# A nanobody against the Rieske subunit of cytochrome bc1

The starting design was a 115-residue nanobody, modelled against a largely acidic face of the Rieske iron-sulfur subunit of an actinomycete cytochrome bc1 complex.

Target sequence: MGLGLLAACSTGGDGGPRATPGGPLVALADVPVGGSVAVTTAAGDRIVVAQPTAGRVVAFSAICTHMRCTVAPDGELLRCPCHGSVFEAATGAVVDGPATEPLRAHPVRVEGDGVVEAST

Starting nanobody: EVQLVESGGGLVQAGESLRLSCAASGSISSSIFMGWYRQPPGKQREGVAAIHKDGTTYYAESVKGRFAISKANAKNTVYLQMNSLRPEDTAVYYCKVYRIGKNYWGQGTQVTVSS

This is the structural model for those sequences.
Amino acid sequence: MGLGLLAACSTGGDGGPRATPGGPLVALADVPVGGSVAVTTAAGDRIVVAQPTAGRVVAFSAICTHMRCTVAPDGELLRCPCHGSVFEAATGAVVDGPATEPLRAHPVRVEGDGVVEAST
Amino acid sequence: EVQLVESGGGLVQAGESLRLSCAASGSISSSIFMGWYRQPPGKQREGVAAIHKDGTTYYAESVKGRFAISKANAKNTVYLQMNSLRPEDTAVYYCKVYRIGKNYWGQGTQVTVSS
């Protein structure tokens, strides 16, 4: 069997590009289907926007519920760089600790070709 | 629902190898996260290795270079190859599979490494 010496992990995300006030958070086409992207809202909130199936978007705070590091997209998962918590991008649910609470939802919707914040 | 049964544990001498298996009762091909954890005597359970759906692997620092996680989707089985075993690797080893919002755990298999 191969023993992997994979010491390198993705460094934690610095958050994503900041959205322009009045503009979309991100273009829908830029959100991988089955994945997510990091975005910073115009208000400065670090979030991840996921597209679990084509045309369906969800988003969550990117702030890890363990020690408030910023999670980074990792395919269908989100990974916290500080202590290795793992979340499901589609739901914000904890997949692996030490975090025990899900990521806070950040309501979004598709508008035209973009993803925008939604009212609660 | 997924049931998991670990096997392959036992008593070995330091420096020897063991291979743990975790047989799942259902398909693991759609599972996005699978992992091995261990609980040493009198201590909290800790993560050992993880494998994602796409085959990417992660390891605790204490086992890097000695342990290897793998999976066989066709056999619905996750493996942990443990080489160069040390007494501090003594623990009950648990398999976990994450599927559709839930974590499923096995009952554990004992690994004891004598000096």
């Amino acid at each position: 069997m191969g023993l992997g010496l994979l010491a390198a992990c993705s460094t934690g995300g610095d958050g994503g590009p900041r959205a322009t006030p009045g503009g979309p958070l991100v273009a829908l086409a830029d959100v991988p289907v089955g994945g997510s992207v990091a975005v910073t809202t115009a208000a400065g909130d670090r979030i991840v926007v996921a597209q679990p199936t084509a045309g369906r978007v969800v988003a969550f705070s990117a702030i890890c519920t363990h020690m408030r590091c910023t999670v980074a997209p990792d395919g269908e998962l989100l990974r916290c760089p500080c202590h290795g918590s793992v979340f499901e991008a589609a739901t914000g649910a904890v997949v692996d600790g030490p975090a025990t609470e899900p990521l806070r939802a950040h309501p979004v919707r598709v508008e035209g070709d973009g993803v925008v914040e939604a009212s609660t | 629902e997924v049931q998991l049964v670990e096997s392959g544990g036992g008593l070995v001498q330091a420096g020897e190898s063991l291979r743990l298996s975790c047989a799942a009762s259902g398909s693991i091909s759609s599972s996005i996260f699978m992992g091995w954890y261990r609980q040493p005597p009198g201590k909290q359970r800790e993560g050992v290795a993880a494998i994602h759906k796409d085959g990417t692997t992660y390891y605790a620092e204490s086992v890097k270079g000695r342990f290897a996680i793998s999976k066989a989707n066709a056999k619905n089985t996750v493996y942990l190859q443990m080489n160069s075993l040390r007494p501090e690797d003594t623990a009950v080893y648990y398999c976990k599979v994450y599927r559709i919002g839930k974590n499923y755990w096995g009952q554990g298999t004992q690994v004891t490494v004598s000096s």

Numbering runs sequentially along each chain, without an antibody scheme. All structures and binding outcomes here were computed, and none was measured.

The nanobody's Ile32 and Phe33 (CDR1) covered a hydrophobic patch formed by target Leu77, Val86 and Val95. Its His52, Lys53 and Tyr58 (CDR2) met the edge running from target Asp74 to Arg79. Its Lys96, Tyr98 and Asn103 (CDR3), with framework Tyr37, engaged target Glu88, Val95 and Asp96. Mutations below are always in the nanobody.

## The hydrophobic patch and its charged rim

The first mutant combined Ile32Leu and Phe33Leu. Ile32 had touched target Glu76, Leu77 and Glu88, and Phe33 target Leu77, Val86, Val95 and Asp96. The pair was predicted to make the binder far less potent than the starting design. No reliable placement emerged, so in this setting even keeping both side chains hydrophobic was apparently not enough.

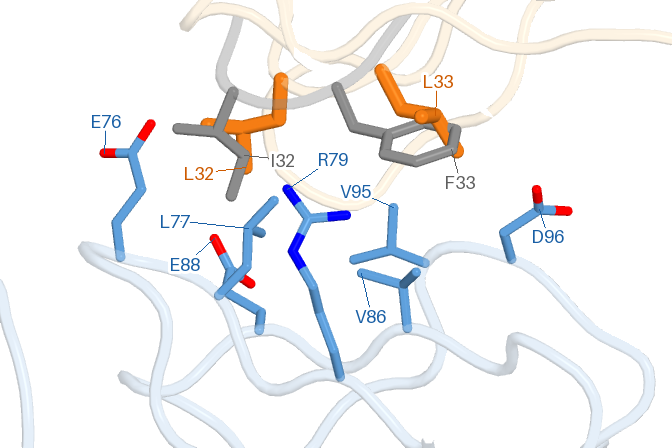
Ile32Leu and Phe33Leu near target Leu77, Val86 and Val95, with old side chains gray, new ones orange and target residues blue. Throughout, dashed lines are the polar contacts of just the one model drawn; some don't hold up in repeat predictions, and the text doesn't count them.

Lys53Asn and Tyr98Val replaced a salt bridge to target Glu76 and a ring that touched target Val95 and hydrogen-bonded to Glu88. Judged against the start, they greatly diminished predicted binding. The docking was uncertain. Asparagine has no charge and valine no hydroxyl, so either loss could have mattered.

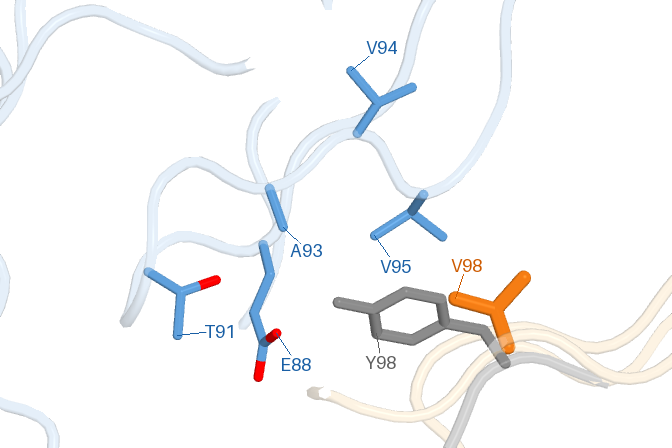
Tyr98Val, laid onto the earlier pose, near target Glu88 and Val95.

His52Phe and Lys53Tyr changed the histidine resting on target Leu77 and the lysine paired with Glu76. Predicted affinity fell sharply, and the model found no convincing arrangement. Two bulky, uncharged rings may have suited this charged edge poorly.

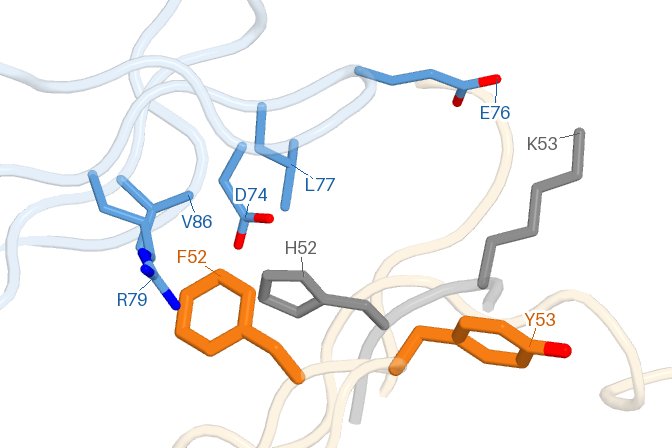
His52Phe and Lys53Tyr near target Asp74, Glu76 and Leu77.

Tyr58Asp, Tyr98His and Asn103Ile altered three hydrogen-bonding residues, whose target partners were Asp74, Glu88 and the Val95 backbone, respectively. Tyr58 had also leaned on target Arg79. Once these were introduced, the nanobody became a much weaker binder in the prediction. Its position was unresolved, and the loss could not be assigned to any one mutation.

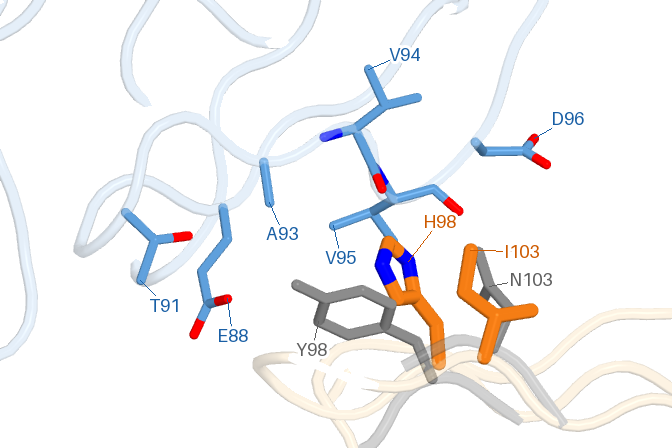
Tyr98His and Asn103Ile, laid onto the earlier pose, near target Glu88 and Val95.

Phe33Leu and His52Phe changed two residues that shared target Leu77. This mutant was expected to bind far more weakly than the start. It had no dependable binding mode, perhaps because the cover over Leu77 was reshaped from two sides.

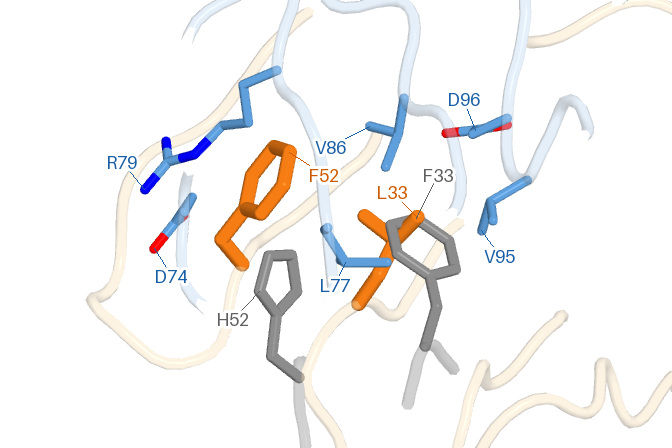
Phe33Leu and His52Phe near target Leu77, Val86 and Val95.

Phe33Arg and Tyr58Phe replaced the ring on the hydrophobic patch and removed the hydroxyl bonded to target Asp74. The target was predicted to find this a far looser partner. The complex could not be modelled with confidence; burying a charge against leucine and valines is one plausible cost.

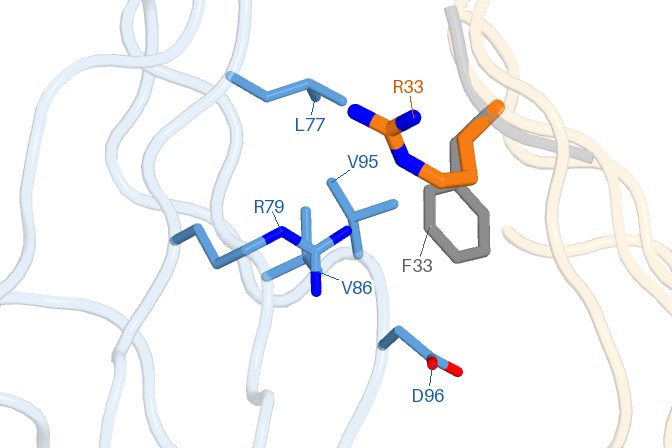
Phe33Arg, laid onto the earlier pose, near target Leu77, Val95 and Asp96.

Phe33Asp and Lys53Arg changed the same ring and the partner of target Glu76. They rendered the modelled binder much less potent, with no clear placement. Arginine preserves the positive charge, so aspartate on a hydrophobic patch near target Asp96 was the likelier culprit, though neither was tested alone. The starting design remained the best design so far.

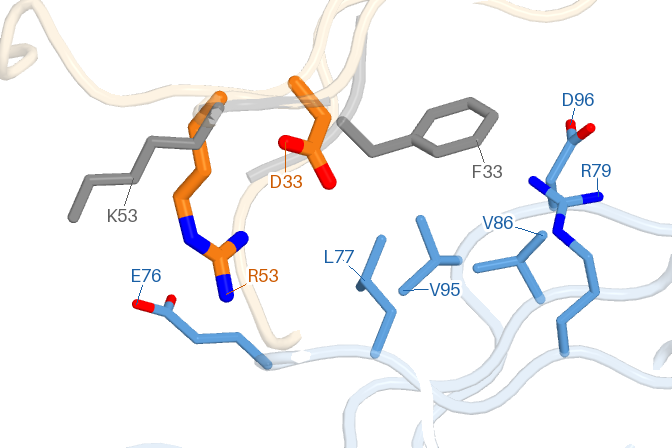
Phe33Asp and Lys53Arg, laid onto the earlier pose, near target Glu76, Val95 and Asp96.

## CDR2 and the edge at Asp74 and Arg79

His52Asp replaced the histidine against target Leu77, while Ile100Ser changed a CDR3 residue with no persistent target contact. Judged against the start, the pair improved predicted binding, and both were carried forward. Asp52 sat near the like-charged target Asp74, Ser100 made no steady contact, and the nanobody's Phe33 lost touch with Leu77. These contacts did not explain the gain.

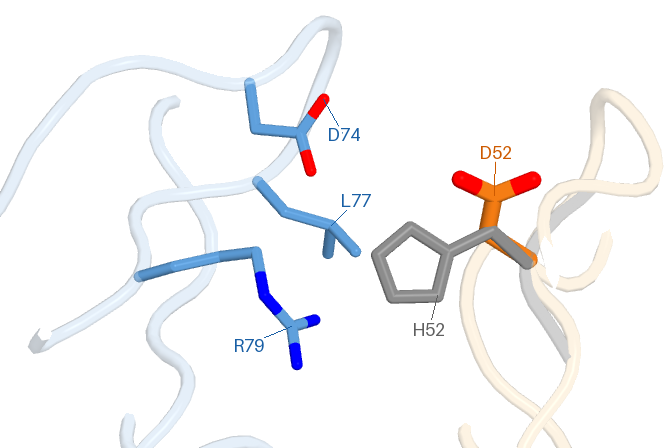
His52Asp near target Asp74, Leu77 and Arg79.

Tyr58Gln and Asn103Trp changed the tyrosine spanning target Asp74 and Arg79 and the asparagine bonded to the target's Val95 backbone. Computed affinity dropped far below that of the best design so far. No trustworthy docking was found. Tryptophan may have been too large for a site where a small amide fitted.

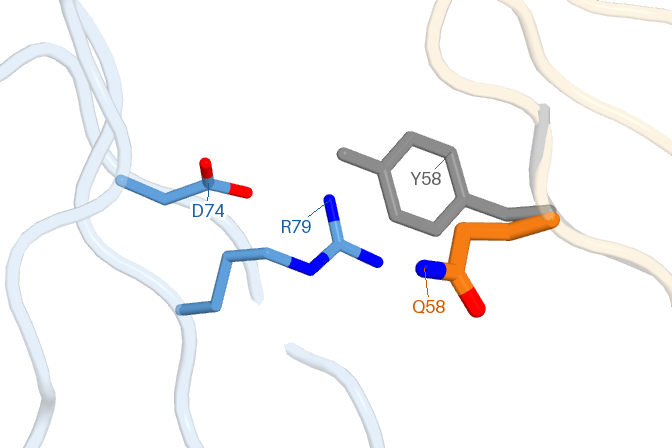
Tyr58Gln, laid onto the earlier pose, near target Asp74 and Arg79.

Thr56Gly changed a residue with no steady contact, and Tyr58Lys again replaced the tyrosine at target Asp74 and Arg79. With both introduced, the nanobody became a tighter predicted binder and the new best design so far. Gly56 stayed off the target, while Lys58 lost the Asp74 hydrogen bond and lay near the like-charged Arg79. A positive charge might suit this acidic surface overall, but the contacts themselves offered no explanation.

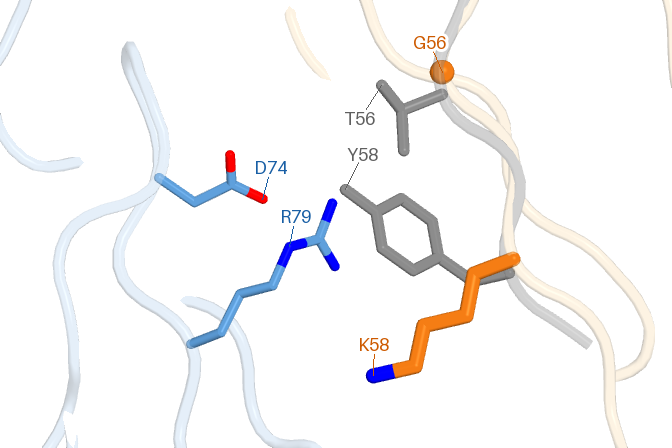
Thr56Gly and Tyr58Lys near target Asp74 and Arg79.

## CDR1 over Leu77 and Val95

Ile32Leu and Phe33Leu returned, now with Asp54Ser. Ile32 still touched target Glu76, Leu77 and Glu88, Phe33 touched target Val86, Val95 and Asp96, and Asp54 had no steady partner. This mutant was predicted to bind more tightly than the best design so far and replaced it.

Leu32 kept all three contacts, Leu33 kept the two valines, and Ser54 gained none. The nanobody's Tyr98 stopped resting against Glu88 but kept its hydrogen bond. The same two leucines had fared badly in the first mutant, so context mattered. Perhaps the remodelled CDR2 accommodated them, or removing Asp54's charge helped against an acidic target.

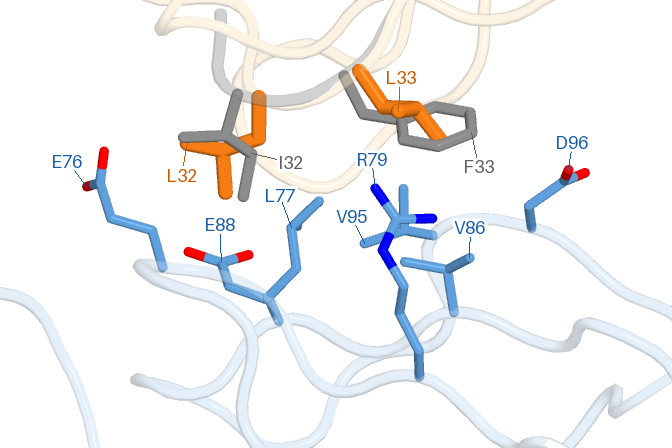
Ile32Leu and Phe33Leu near target Glu76, Leu77, Val86 and Val95.

Leu32Phe and Leu33Lys replaced the leucines lying against target Leu77 and the two valines. The target was expected to find this a much looser partner, and the modelled placement was unreliable. Lysine joined arginine and aspartate as charges at position 33 that accompanied large losses, although the bulk of Phe32 may have contributed.

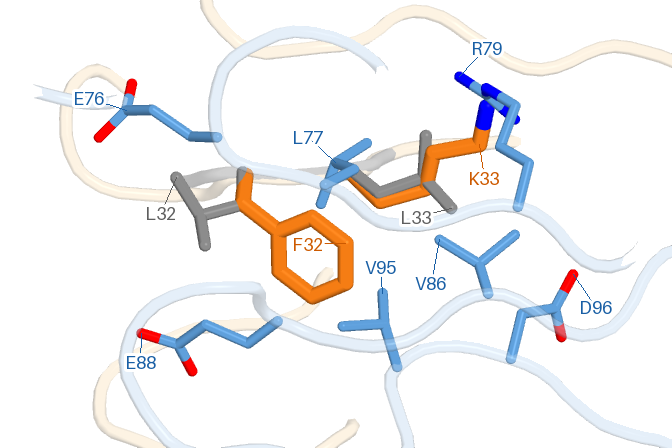
Leu32Phe and Leu33Lys, laid onto the earlier pose, near target Leu77, Val86 and Val95.

Leu32His changed the residue touching target Glu76, Leu77 and Glu88, and Tyr98Phe removed the hydroxyl bonded to Glu88. Together they left the binder far less potent in the prediction, without a settled position. A polar ring beside Leu77 or the missing hydrogen bond could each have been responsible.

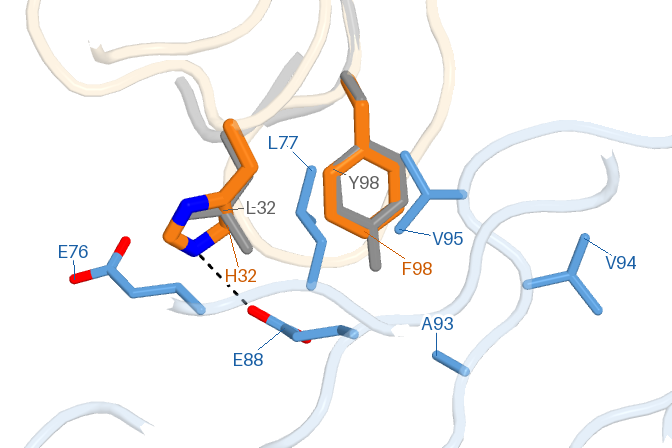
Leu32His and Tyr98Phe near target Leu77, Glu88 and Val95.

Ser31Ala and Met34Ala flanked the two leucines, and neither old residue had steadily touched the target. Judged against the best design so far, they improved predicted binding and were kept. Neither alanine made a lasting contact, and the nanobody's Leu33 lost target Val86. The benefit was presumably indirect, perhaps through the shape of CDR1.

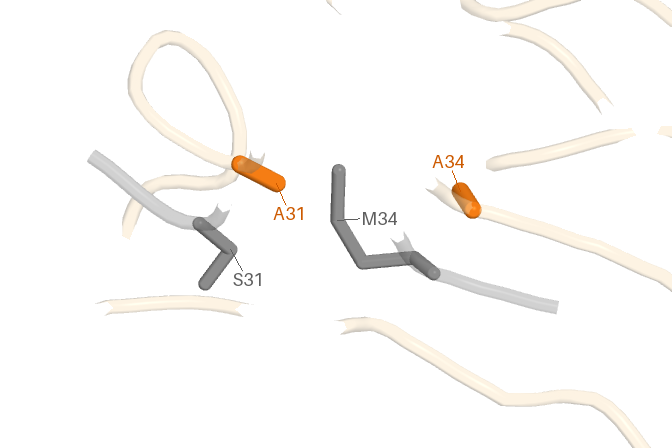
Ser31Ala and Met34Ala, with no target residue close enough to draw.

## The CDR1 and CDR3 loops

Ser29Ala and Arg99Leu also changed residues without steady target contacts. Predicted affinity was roughly maintained, and the mutations were not carried forward. The nanobody shifted on the target, but neither new side chain found a regular partner.

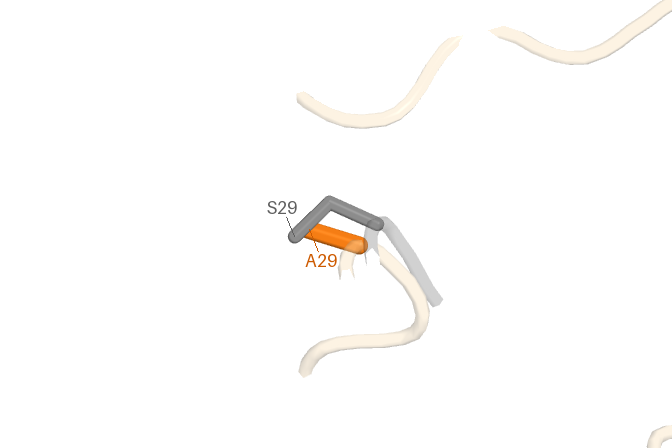
Ser29Ala, with no target residue close enough to draw.

Leu32Asn replaced the leucine against target Glu76, Leu77 and Glu88, while Gly101Ser changed a CDR3 residue with no steady contact. Once they were introduced, the nanobody became a far weaker predicted binder. Asn32 hydrogen-bonded to target Glu76 and Ser101 to target Glu88, but position 32 no longer covered Leu77. Exposed hydrogen bonds compete with water and may not have repaid the lost hydrophobic contact; giving up glycine's flexibility could also have hurt.

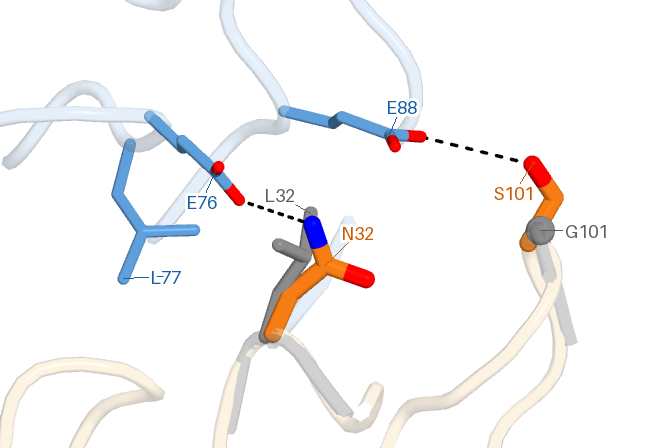
Leu32Asn and Gly101Ser near target Glu76, Leu77 and Glu88.

## What the target asks of a binder

The best design overall carried Ser31Ala, Ile32Leu, Phe33Leu, Met34Ala, His52Asp, Asp54Ser, Thr56Gly, Tyr58Lys and Ile100Ser. It had a confidently modelled interface and was predicted to bind far better than the start.

Final nanobody: EVQLVESGGGLVQAGESLRLSCAASGSISSALLAGWYRQPPGKQREGVAAIDKSGGTKYAESVKGRFAISKANAKNTVYLQMNSLRPEDTAVYYCKVYRSGKNYWGQGTQVTVSS

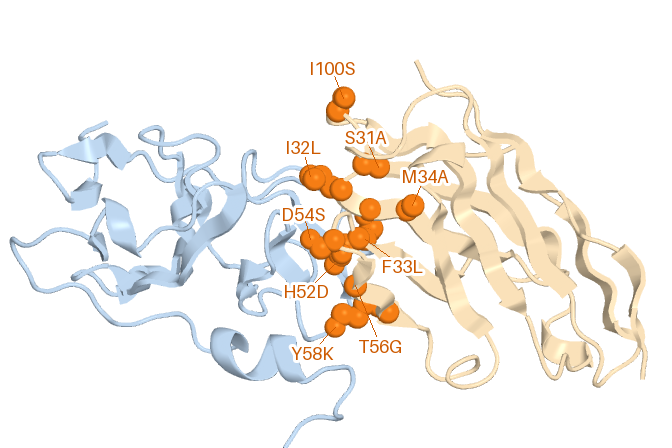
The final complex, with the target pale blue, the nanobody pale orange and side chains that differ from the start as orange spheres.

The predictions favor a hydrophobic center ringed by partners for the target's acids. In the center, nanobody position 32 wants an aliphatic side chain over target Leu77, and position 33 a hydrophobic one against Val95. Leucine served at both, but only alongside the CDR2 changes.

Around them, the favored designs kept Lys53 for target Glu76, Tyr98 for target Glu88, and Tyr37 and Lys96 for target Asp96. Lys96 and Asn103 also hydrogen-bonded to the target's Val95 backbone. Tyr37 and Lys96 were never varied. At the CDR2 edge, the final model favored Asp52, which there formed a salt bridge with target Arg79, and Lys58, which lay against that arginine, although each sat near a like charge.

Because mutations always came in groups, individual preferences remain inferences. With that caution, the predictions argue against charge at position 33, polar or aromatic residues at 32, large hydrophobic residues at 103, and replacing Lys53 or Tyr98.